Fitting a minibinder to CheW

A tryptophan sits among prolines in a loop of CheW, the bacterial protein that couples chemoreceptors to the kinase CheA. Its broad ring marks one part of a site that also takes in strands, other loops and a helix. Here an 80-residue minibinder is varied against that site. All structures and binding effects in this account are computed predictions rather than measurements.

The CheW sequence: MTRDHHGYLLFTLQGRRFAVNLLQVAEVDEPPPTWPIPGAAPCYAGAMNFHDTIVAVMDLAAFLGLPSCHDLEKVIVAAPRIASLAFLVERVIRIAPPEQATLGEAPDEPCASALLHLPEGECVLLDVAAIAQRAAETINL

The starting binder: SNVSYEVSKEKVKNEKGEEALYIRLKIKIDGKKFIVHIWYFKDKNGKKRFYNLNVAWPLIDPKDRKIISKVAKKVEKELQ

Structure prediction before any mutation:
């Protein structure tokens, strides 16, 4: 269970609002140059350096089966304890503090753990660990 | 443990035109299959660098991780 007081990182994919628990995030940055990963599934844009390591860079919308986004302005790096993985997203909106959010029933979306109710409306809460597990099933081809 | 592996190699360039040797390491441990992606290149100071990637590394059983690391180090040593 993640710590309750860290909040949620809000972002967009194809104009739709999504969130991840901030405890599952290591860094948010602009997308750096990547190397190809030959033979990897199409959702992988490549591999990028992250400090003294390398992580796979995933087009998150494509991975989730959503329409492609044209302007992927940010990369969200997963906490290393979860995966060597980073997600390309359109825009990062803000960090919502935990007191602003209540959890509702998860929608029928891949890797969704809840519907997050915020003052500005609802967004889909994704579980980074669920994304990592699903990614492990794909990349070990 | 019954361990075997296959290595394949190809040259790749990043988006800045920098070259690396990409190595796909396929490892089998007691019937379980793993893939390690390795990039070998010289950094801007001419130092030889290896980056190893398995996306789901934390999910792999620690005993298997030790074997995978050992195989990867062996392959890297053979390239130097």
């Amino acid at each position: 269970m993640t710590r309750d007081h860290h909040g949620y990182l809000l972002f967009t994919l194809q104009g739709r609002r999504f969130a991840v628990n901030l405890l599952q995030v290591a860094e948010v940055d602009e997308p750096p140059p990547t190397w190809p990963i030959p033979g990897a599934a199409p959702c992988y844009a490549g591999a990028m350096n992250f400090h003294d390591t390398i992580v796979a860079v995933m087009d998150l919308a494509a991975f989730l089966g959503l329409p492609s986004c044209h302007d992927l302005e940010k990369v969200i790096v997963a906490a290393p304890r979860i995966a060597s993985l980073a997600f390309l997203v359109e825009r990062v909106i803000r960090i919502a503090p935990p007191e602003q959010a209540t959890l509702g029933e998860a929608p029928d979306e891949p890797c969704a753990s809840a519907l997050l109710h915020l003052p500005e409306g609802e967004c889909v809460l994704l579980d980074v660990a669920a994304i990592a597990q699903r990614a492990a099933e794909t990349i070990n081809l | 443990s019954n361990v075997s592996y296959e290595v394949s190699k190809e040259k790749v360039k990043n988006e800045k035109g920098e070259e690396a040797l990409y190595i796909r390491l396929k490892i089998k441990i007691d019937g379980k299959k793993f893939i390690v992606h390795i990039w070998y290149f010289k950094d801007k100071n001419g130092k030889k660098r290896f980056y190893n990637l398995n996306v789901a590394w934390p999910l792999i059983d620690p005993k298997d991780r030790k074997i995978i690391s050992k195989v990867a180090k062996k392959v890297e040593k053979e390239l130097q």

The binder meets CheW with four strands and two loops. A script makes each set of changes on the working design, the best so far, which is replaced only when a variant improves on it. Target residues are marked as CheW's, and all others belong to the binder.

The first design is E18->Q + Y22->L + Y51->F. Beforehand, E18 grazes CheW's W35, Y22 rests on CheW's P38, and Y51, on the fourth strand, covers CheW's N49, T53 and I54. Under these changes, predicted affinity moves sharply downward. Q18 gains a backbone hydrogen bond to CheW's W35, L22 still reaches the proline, and F51 shifts toward CheW's D52. Elsewhere, W39 loses its hydrogen bond to the backbone of CheW's P36. These mixed effects do not clearly explain the drop.

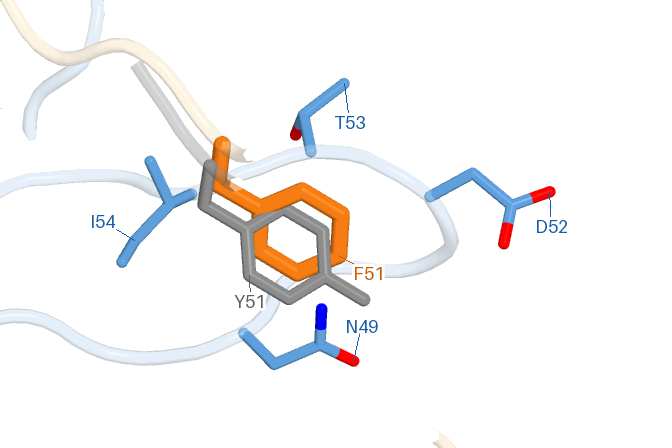
Y51->F beside CheW's N49, D52, T53 and I54, with the old side chain gray, the new one orange and target residues blue. Throughout, dashed lines are the polar contacts of just the one model drawn; the text follows the consensus of the predictions, so the two can differ.

In E15->V + A20->F, the loop glutamate being replaced hydrogen-bonds with CheW's T34, and the second-strand alanine lies against CheW's W35. The prediction classes this mutant as strongly affinity-reducing. F20 reaches CheW's W35 and P36, but V15 only brushes the threonine. Valine's side chain cannot hydrogen-bond, which may be the cost, though the bulky new ring could also contribute.

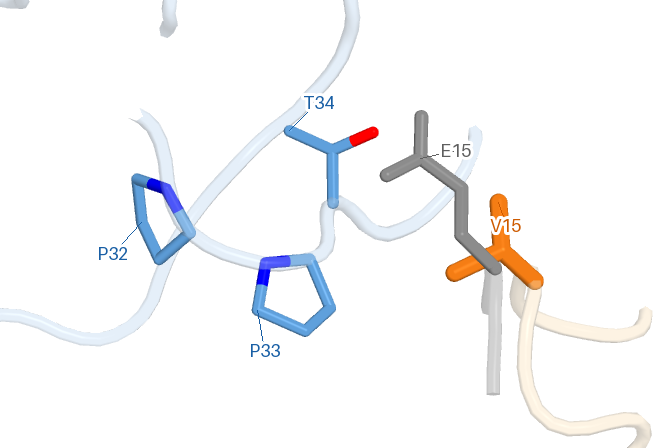
E15->V beside CheW's P32, P33 and T34.

Next comes N14->K + K16->V + Y51->F. N14 touches CheW's W35, K16 touches CheW's P33, and Y51 lies over CheW's N49, T53 and I54. In this variant, the modelled interaction is strengthened, and it becomes the working design. K14 adds CheW's T34, V16 makes no lasting contact, and F51 extends to CheW's W35 and D52. Y51->F has now appeared in both a loss and a gain, so the accompanying changes evidently matter.

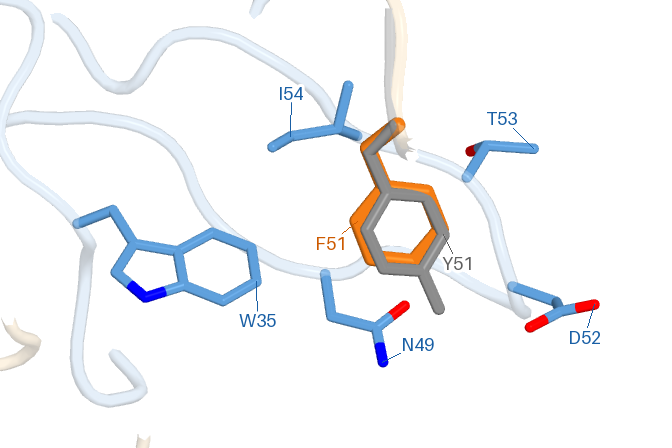
Y51->F among CheW's W35, N49, D52, T53 and I54.

V12->D + F34->W alters a first-strand valine nestled against CheW's P36 and P38, and a third-strand phenylalanine that skims CheW's N140. Under this pair, expected affinity falls steeply. No reliable bound arrangement emerges, so there are no new contacts to read. Plausibly, a charged aspartate is costly to strip of water beside proline rings that offer it no polar partner.

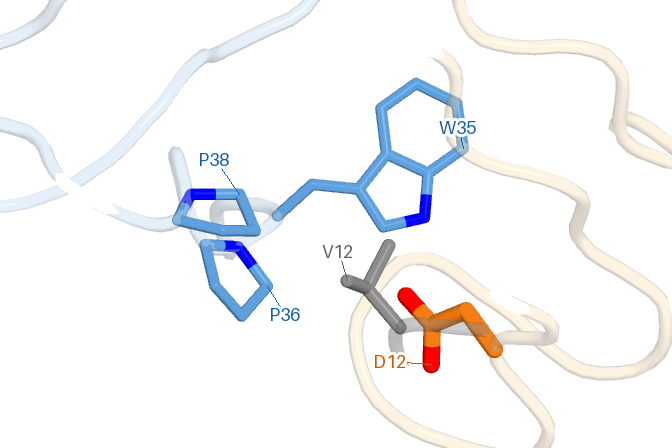
V12->D laid onto the earlier design's pose, near CheW's W35, P36 and P38.

N52->Q + A56->D involves a fourth-strand asparagine that hardly reaches CheW's I54 and a loop alanine resting on A136 in CheW's helix. This mutant is computed to be affinity-reducing. Both new residues keep the old contacts, which leaves the result unexplained, although a carboxylate is probably a poor neighbour for an alanine methyl group.

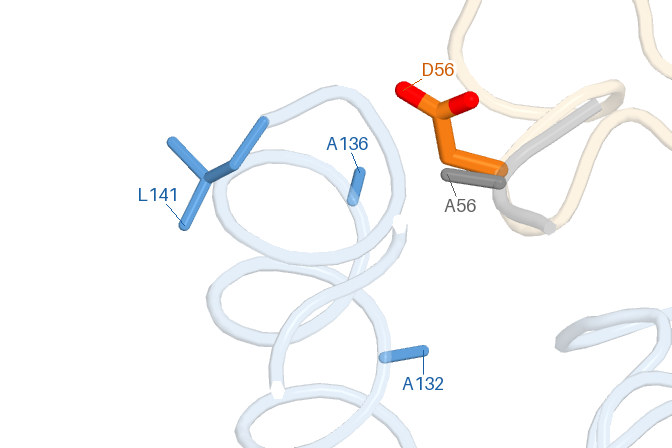
A56->D beside CheW's A132, A136 and L141.

E10->W + V55->D + A56->P follows. E10 lies on CheW's P38 and A56 on CheW's A136, while V55 pairs its backbone with CheW's S84 and leans on CheW's L85 and I139. In this variant, the predicted interaction is greatly weakened. The binder shifts: W10 stays on the proline, D55 trades the valine's contacts for a hydrogen bond to CheW's N140, and P56 has no steady partner. Adding charge at a nonpolar spot while constraining the backbone with proline may unseat the loop.

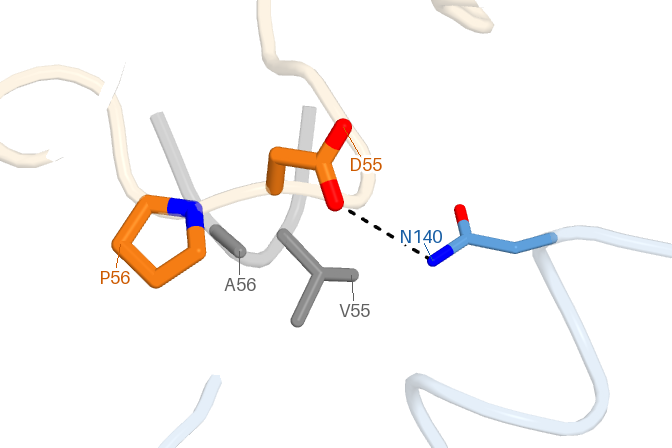
V55->D + A56->P near CheW's N140, with the old binder laid onto the new pose.

E10->L + L53->T + P58->I spans the site. E10 meets CheW's P38, L53 covers CheW's strand residues I54, V55 and A56, and P58 sits against CheW's R81, I82 and A83. Under these changes, computed affinity moves far downward. The binder can no longer be placed with confidence. Threonine may be too short and polar for the leucine's patch, and losing proline may loosen the loop, but the effects cannot be separated.

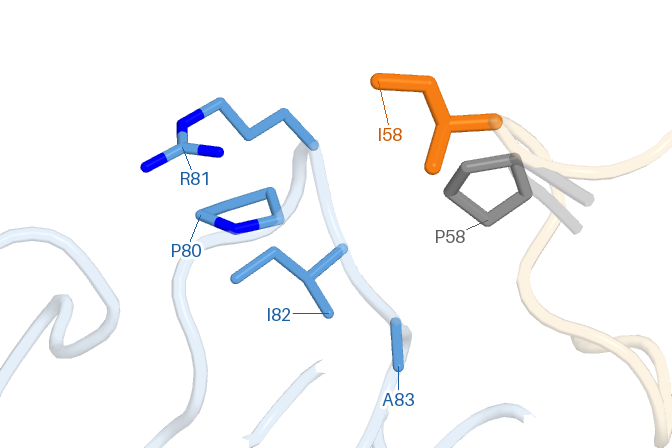
P58->I laid onto the earlier design's pose, near CheW's P80, R81, I82 and A83.

E19->V + L53->M pairs a glutamate at the fringe of CheW's W35 with the same leucine on CheW's strand. The predicted classification is affinity-reducing. V19 remains peripheral, while M53 keeps CheW's I54 and A56 but exchanges CheW's V55 for its S84. A flexible, unbranched methionine may fill this spot less snugly than leucine.

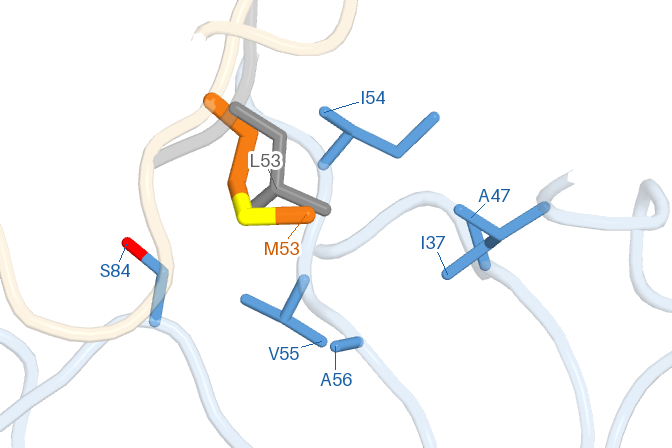
L53->M among CheW's I37, A47, I54, V55, A56 and S84.

K14->N + E15->Q restores the starting residue at one position and removes a negative charge at the next. In the working design, K14 touches CheW's T34 and W35, and E15 now only grazes that threonine. In this variant, the interaction is predicted to strengthen, and both changes carry forward. Q15 hydrogen-bonds to CheW's T34, including its backbone, while N14 and V16 both pick up CheW's P33. Neutral amides, able to donate and accept hydrogen bonds, seem to suit this uncharged stretch.

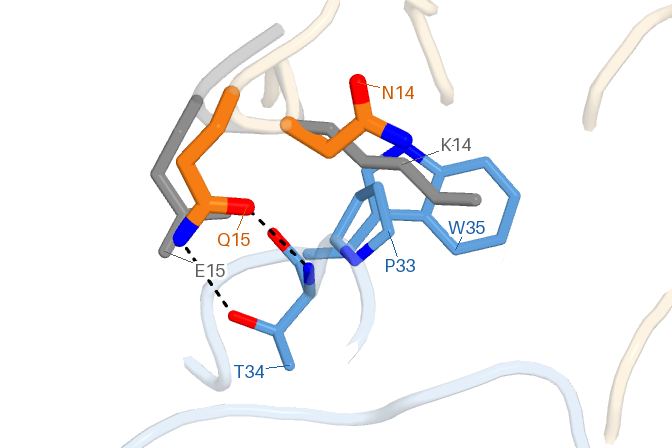
K14->N + E15->Q along CheW's P33, T34 and W35.

In E10->F + R49->Y + F51->T, the outgoing E10 contacts CheW's P38, R49 forms a salt bridge with CheW's D52, and F51 spreads over CheW's W35, N49, D52, T53 and I54. Under these changes, modelled affinity drops sharply. F10 keeps the proline contact, Y49 merely brushes CheW's N49, and T51 retains only CheW's I54. The fourth strand loses both a charge pair and a broad covering surface, a likely source of the decline.

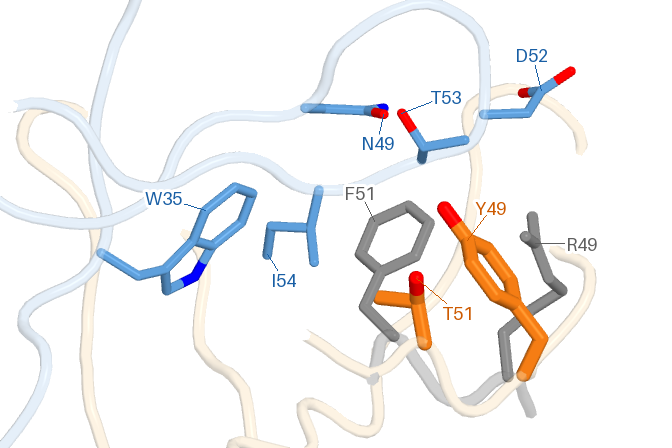
F51->T + R49->Y beside CheW's W35, N49, D52, T53 and I54.

E10->D + P58->G shortens the side chain on CheW's P38 and removes the ring lying against CheW's R81, I82 and A83. This mutant is predicted to be strongly affinity-reducing. D10 scarcely reaches its partner, and G58 holds no stable contact. Glycine also frees a backbone that proline restrains, so the loop may pay more to settle on the target.

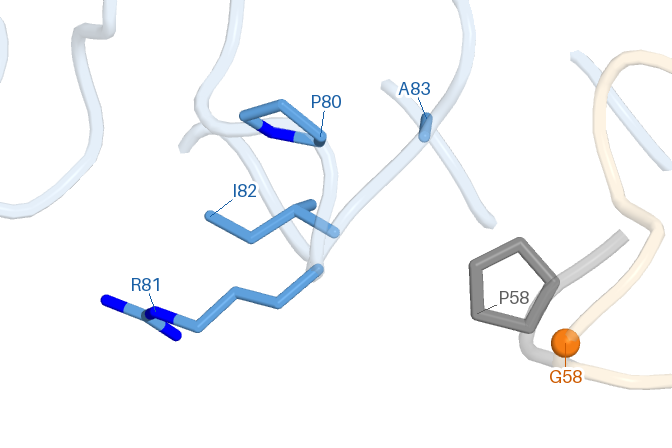
P58->G beside CheW's P80, R81, I82 and A83.

E18->F + F51->I + N52->E starts from a backbone hydrogen bond between E18 and CheW's W35, the wide footprint of F51, and a glancing contact between N52 and CheW's I54. In this variant, the computed interaction is weakened. F18 keeps the bond and adds packing on the tryptophan, but I51 covers only CheW's T53 and I54, E52 has no steady contact, and N14 slips off CheW's P33 and T34. Hydrophobicity alone may not substitute for a flat ring at position 51.

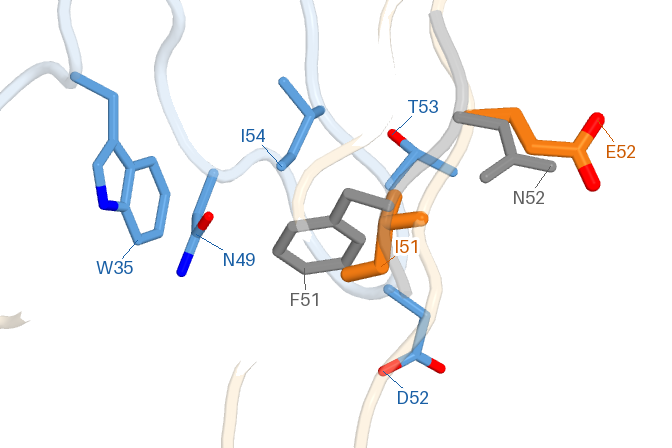
F51->I + N52->E near CheW's W35, N49, D52, T53 and I54.

H37->L + L53->Y replaces a third-strand histidine lying on CheW's I37 and the leucine over CheW's I54, V55 and A56. Under this pair, predicted affinity moves steeply downward. Y53 keeps the leucine's partners and adds a hydrogen bond to the backbone of CheW's S84, while L37 only skims CheW's I37 and I139. The lost histidine packing or crowding by tyrosine could outweigh the added bond.

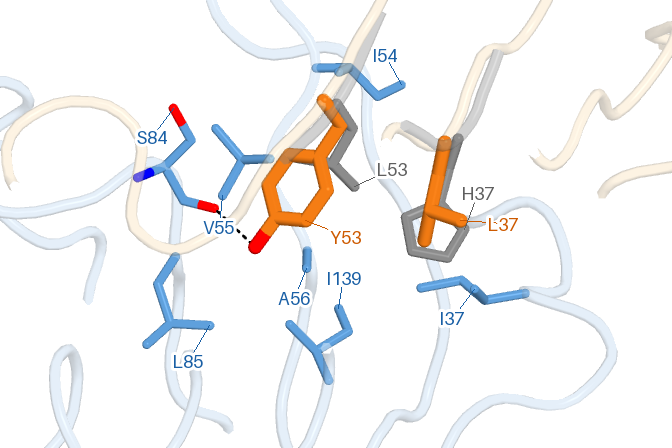
L53->Y + H37->L among CheW's I37, I54, V55, A56, S84 and I139.

V55->Y + L59->Q returns to the loop where V55 engages CheW's S84 and L85, and L59 rests on CheW's Q133. The modelling classes this mutant as strongly affinity-reducing. Y55 hydrogen-bonds to CheW's Y44 and touches CheW's A56 and A135, but the backbone pairing is gone, and Q59 barely meets the helix. The large ring probably finds room at the expense of the loop's original fit.

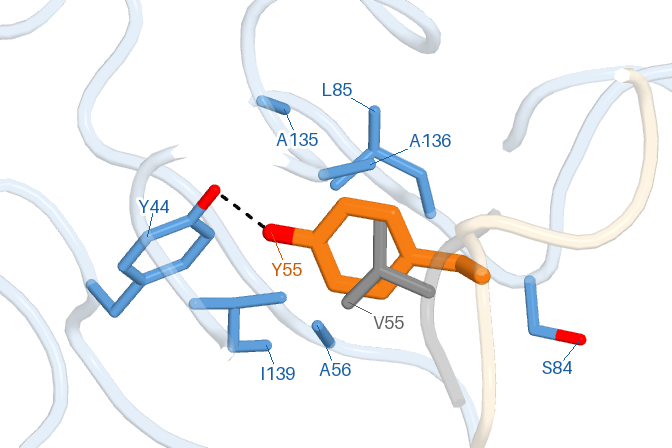
V55->Y among CheW's Y44, A56, S84, L85 and A135.

In F41->I + R49->K + N52->I, the old phenylalanine lies on CheW's W35, the arginine pairs with CheW's D52, and the asparagine grazes CheW's I54. In this variant, the interaction is expected to weaken. I41 and I52 keep similar contacts, but K49 forms no salt bridge. Lysine has arginine's charge without its reach or forked tip, which may matter from this position.

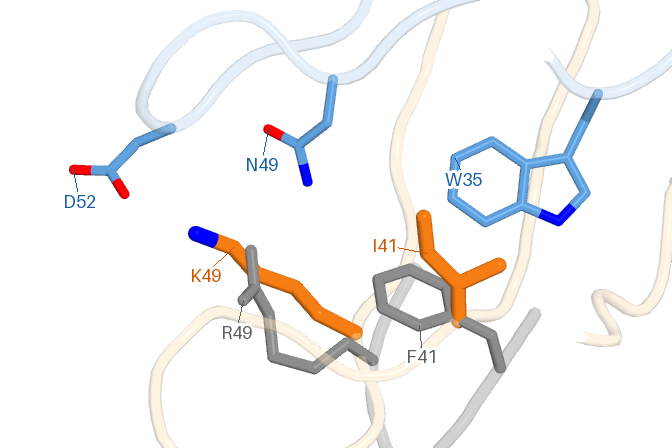
F41->I + R49->K beside CheW's W35, N49 and D52.

E10->P + I35->L + L59->E changes residues that touch CheW's P38, N140 and Q133, respectively. Under these changes, computed affinity falls a long way. P10 keeps its contact, but L35 and E59 only brush the target, and R24 and W39 lose their hydrogen bonds to the backbone of CheW's P38 and P36. Proline lacks the amide hydrogen used in strand pairing and may distort the sheet, compounding the looser fit around CheW's helix.

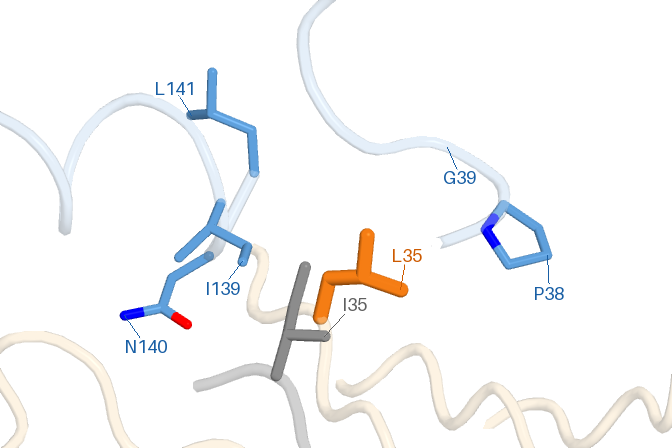
I35->L near CheW's P38, G39, I139, N140 and L141.

V12->R + Q15->M replaces the valine now touching CheW's W35, P36 and P38, and the glutamine bonded to CheW's T34. The predicted classification is strongly affinity-reducing. R12 retains only CheW's P38. M15 touches CheW's P33 and pairs with the threonine through its backbone, but the glutamine's hydrogen bonds disappear. Along with the earlier designs, this suggests that position 12 dislikes either charge and position 15 prefers a polar tip, though neither is changed alone.

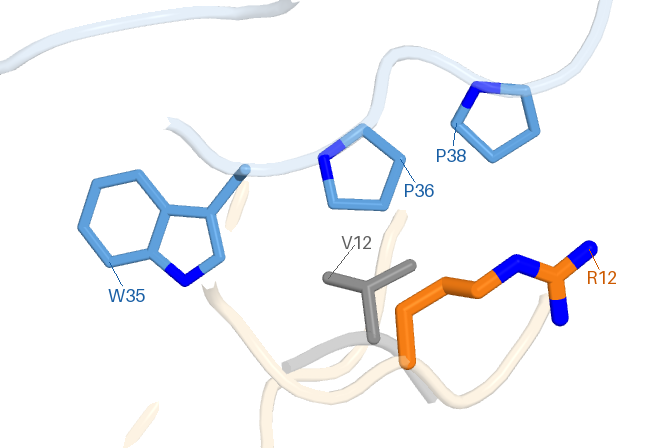
V12->R beside CheW's W35, P36 and P38.

W39->F + F41->K alters two third-strand aromatics. W39 contacts CheW's W35, I37, A47 and I54 and hydrogen-bonds to the backbone of CheW's P36, while F41 lies on CheW's W35. In this variant, the predicted interaction is strengthened, and both changes are kept. F39 gives up the hydrogen bond and CheW's I37 but holds the other partners. K41 still lies along the tryptophan and hydrogen-bonds to CheW's N49. Meanwhile, K44 takes over from R49 in bridging to CheW's D52, and F51 narrows to CheW's T53 and I54. Lysine's nonpolar stem and charged tip may suit this mixed surface, though neither change can be credited alone.

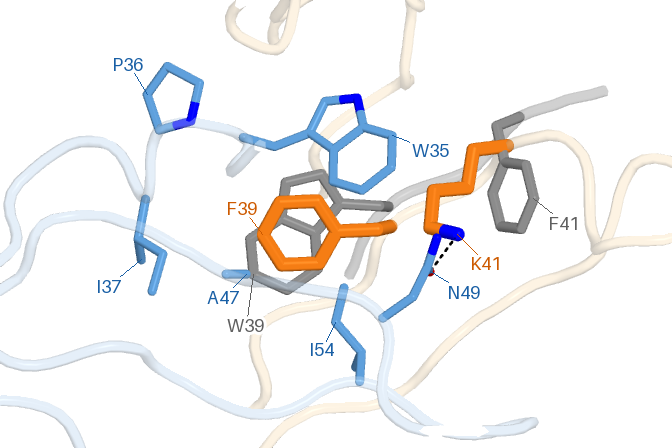
W39->F + F41->K among CheW's W35, P36, I37, A47, N49 and I54.

That design is the best overall, with a confidently modelled interface and predicted binding far better than the start. It carries E15->Q + K16->V + W39->F + F41->K + Y51->F.

Its sequence: SNVSYEVSKEKVKNQVGEEALYIRLKIKIDGKKFIVHIFYKKDKNGKKRFFNLNVAWPLIDPKDRKIISKVAKKVEKELQ

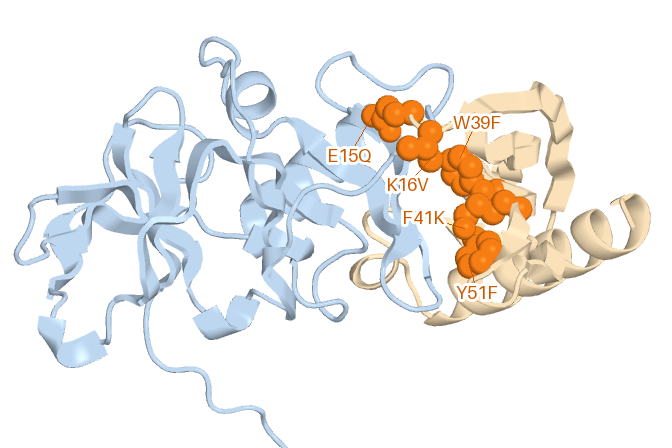
The whole final complex, with CheW pale blue, the binder pale orange and side chains that differ from the start as orange spheres.

Because the changes come in groups, what CheW wants at any one position remains an inference. Around its tryptophan loop, the predictions favor compact nonpolar residues at binder positions 12 and 20, neutral amides at 14 and 15, and phenylalanine at 39 together with lysine at 41. Over CheW's I54 they favor an aromatic ring at 51 and leucine at 53, with a positive side chain nearby that can reach CheW's D52. Toward CheW's helix and the loop around its S84, they favor a small hydrophobe at 55 that preserves backbone pairing, alanine at 56, proline at 58 and leucine at 59.

The predictions discourage charges at 12, 55 and 56, smaller side chains at 51, and tyrosine at 53 or 55. They also give no reason to replace E10, Y22 or H37. Above all, they favor a close fit across the site, and a new hydrogen bond does not reliably make up for disturbing it.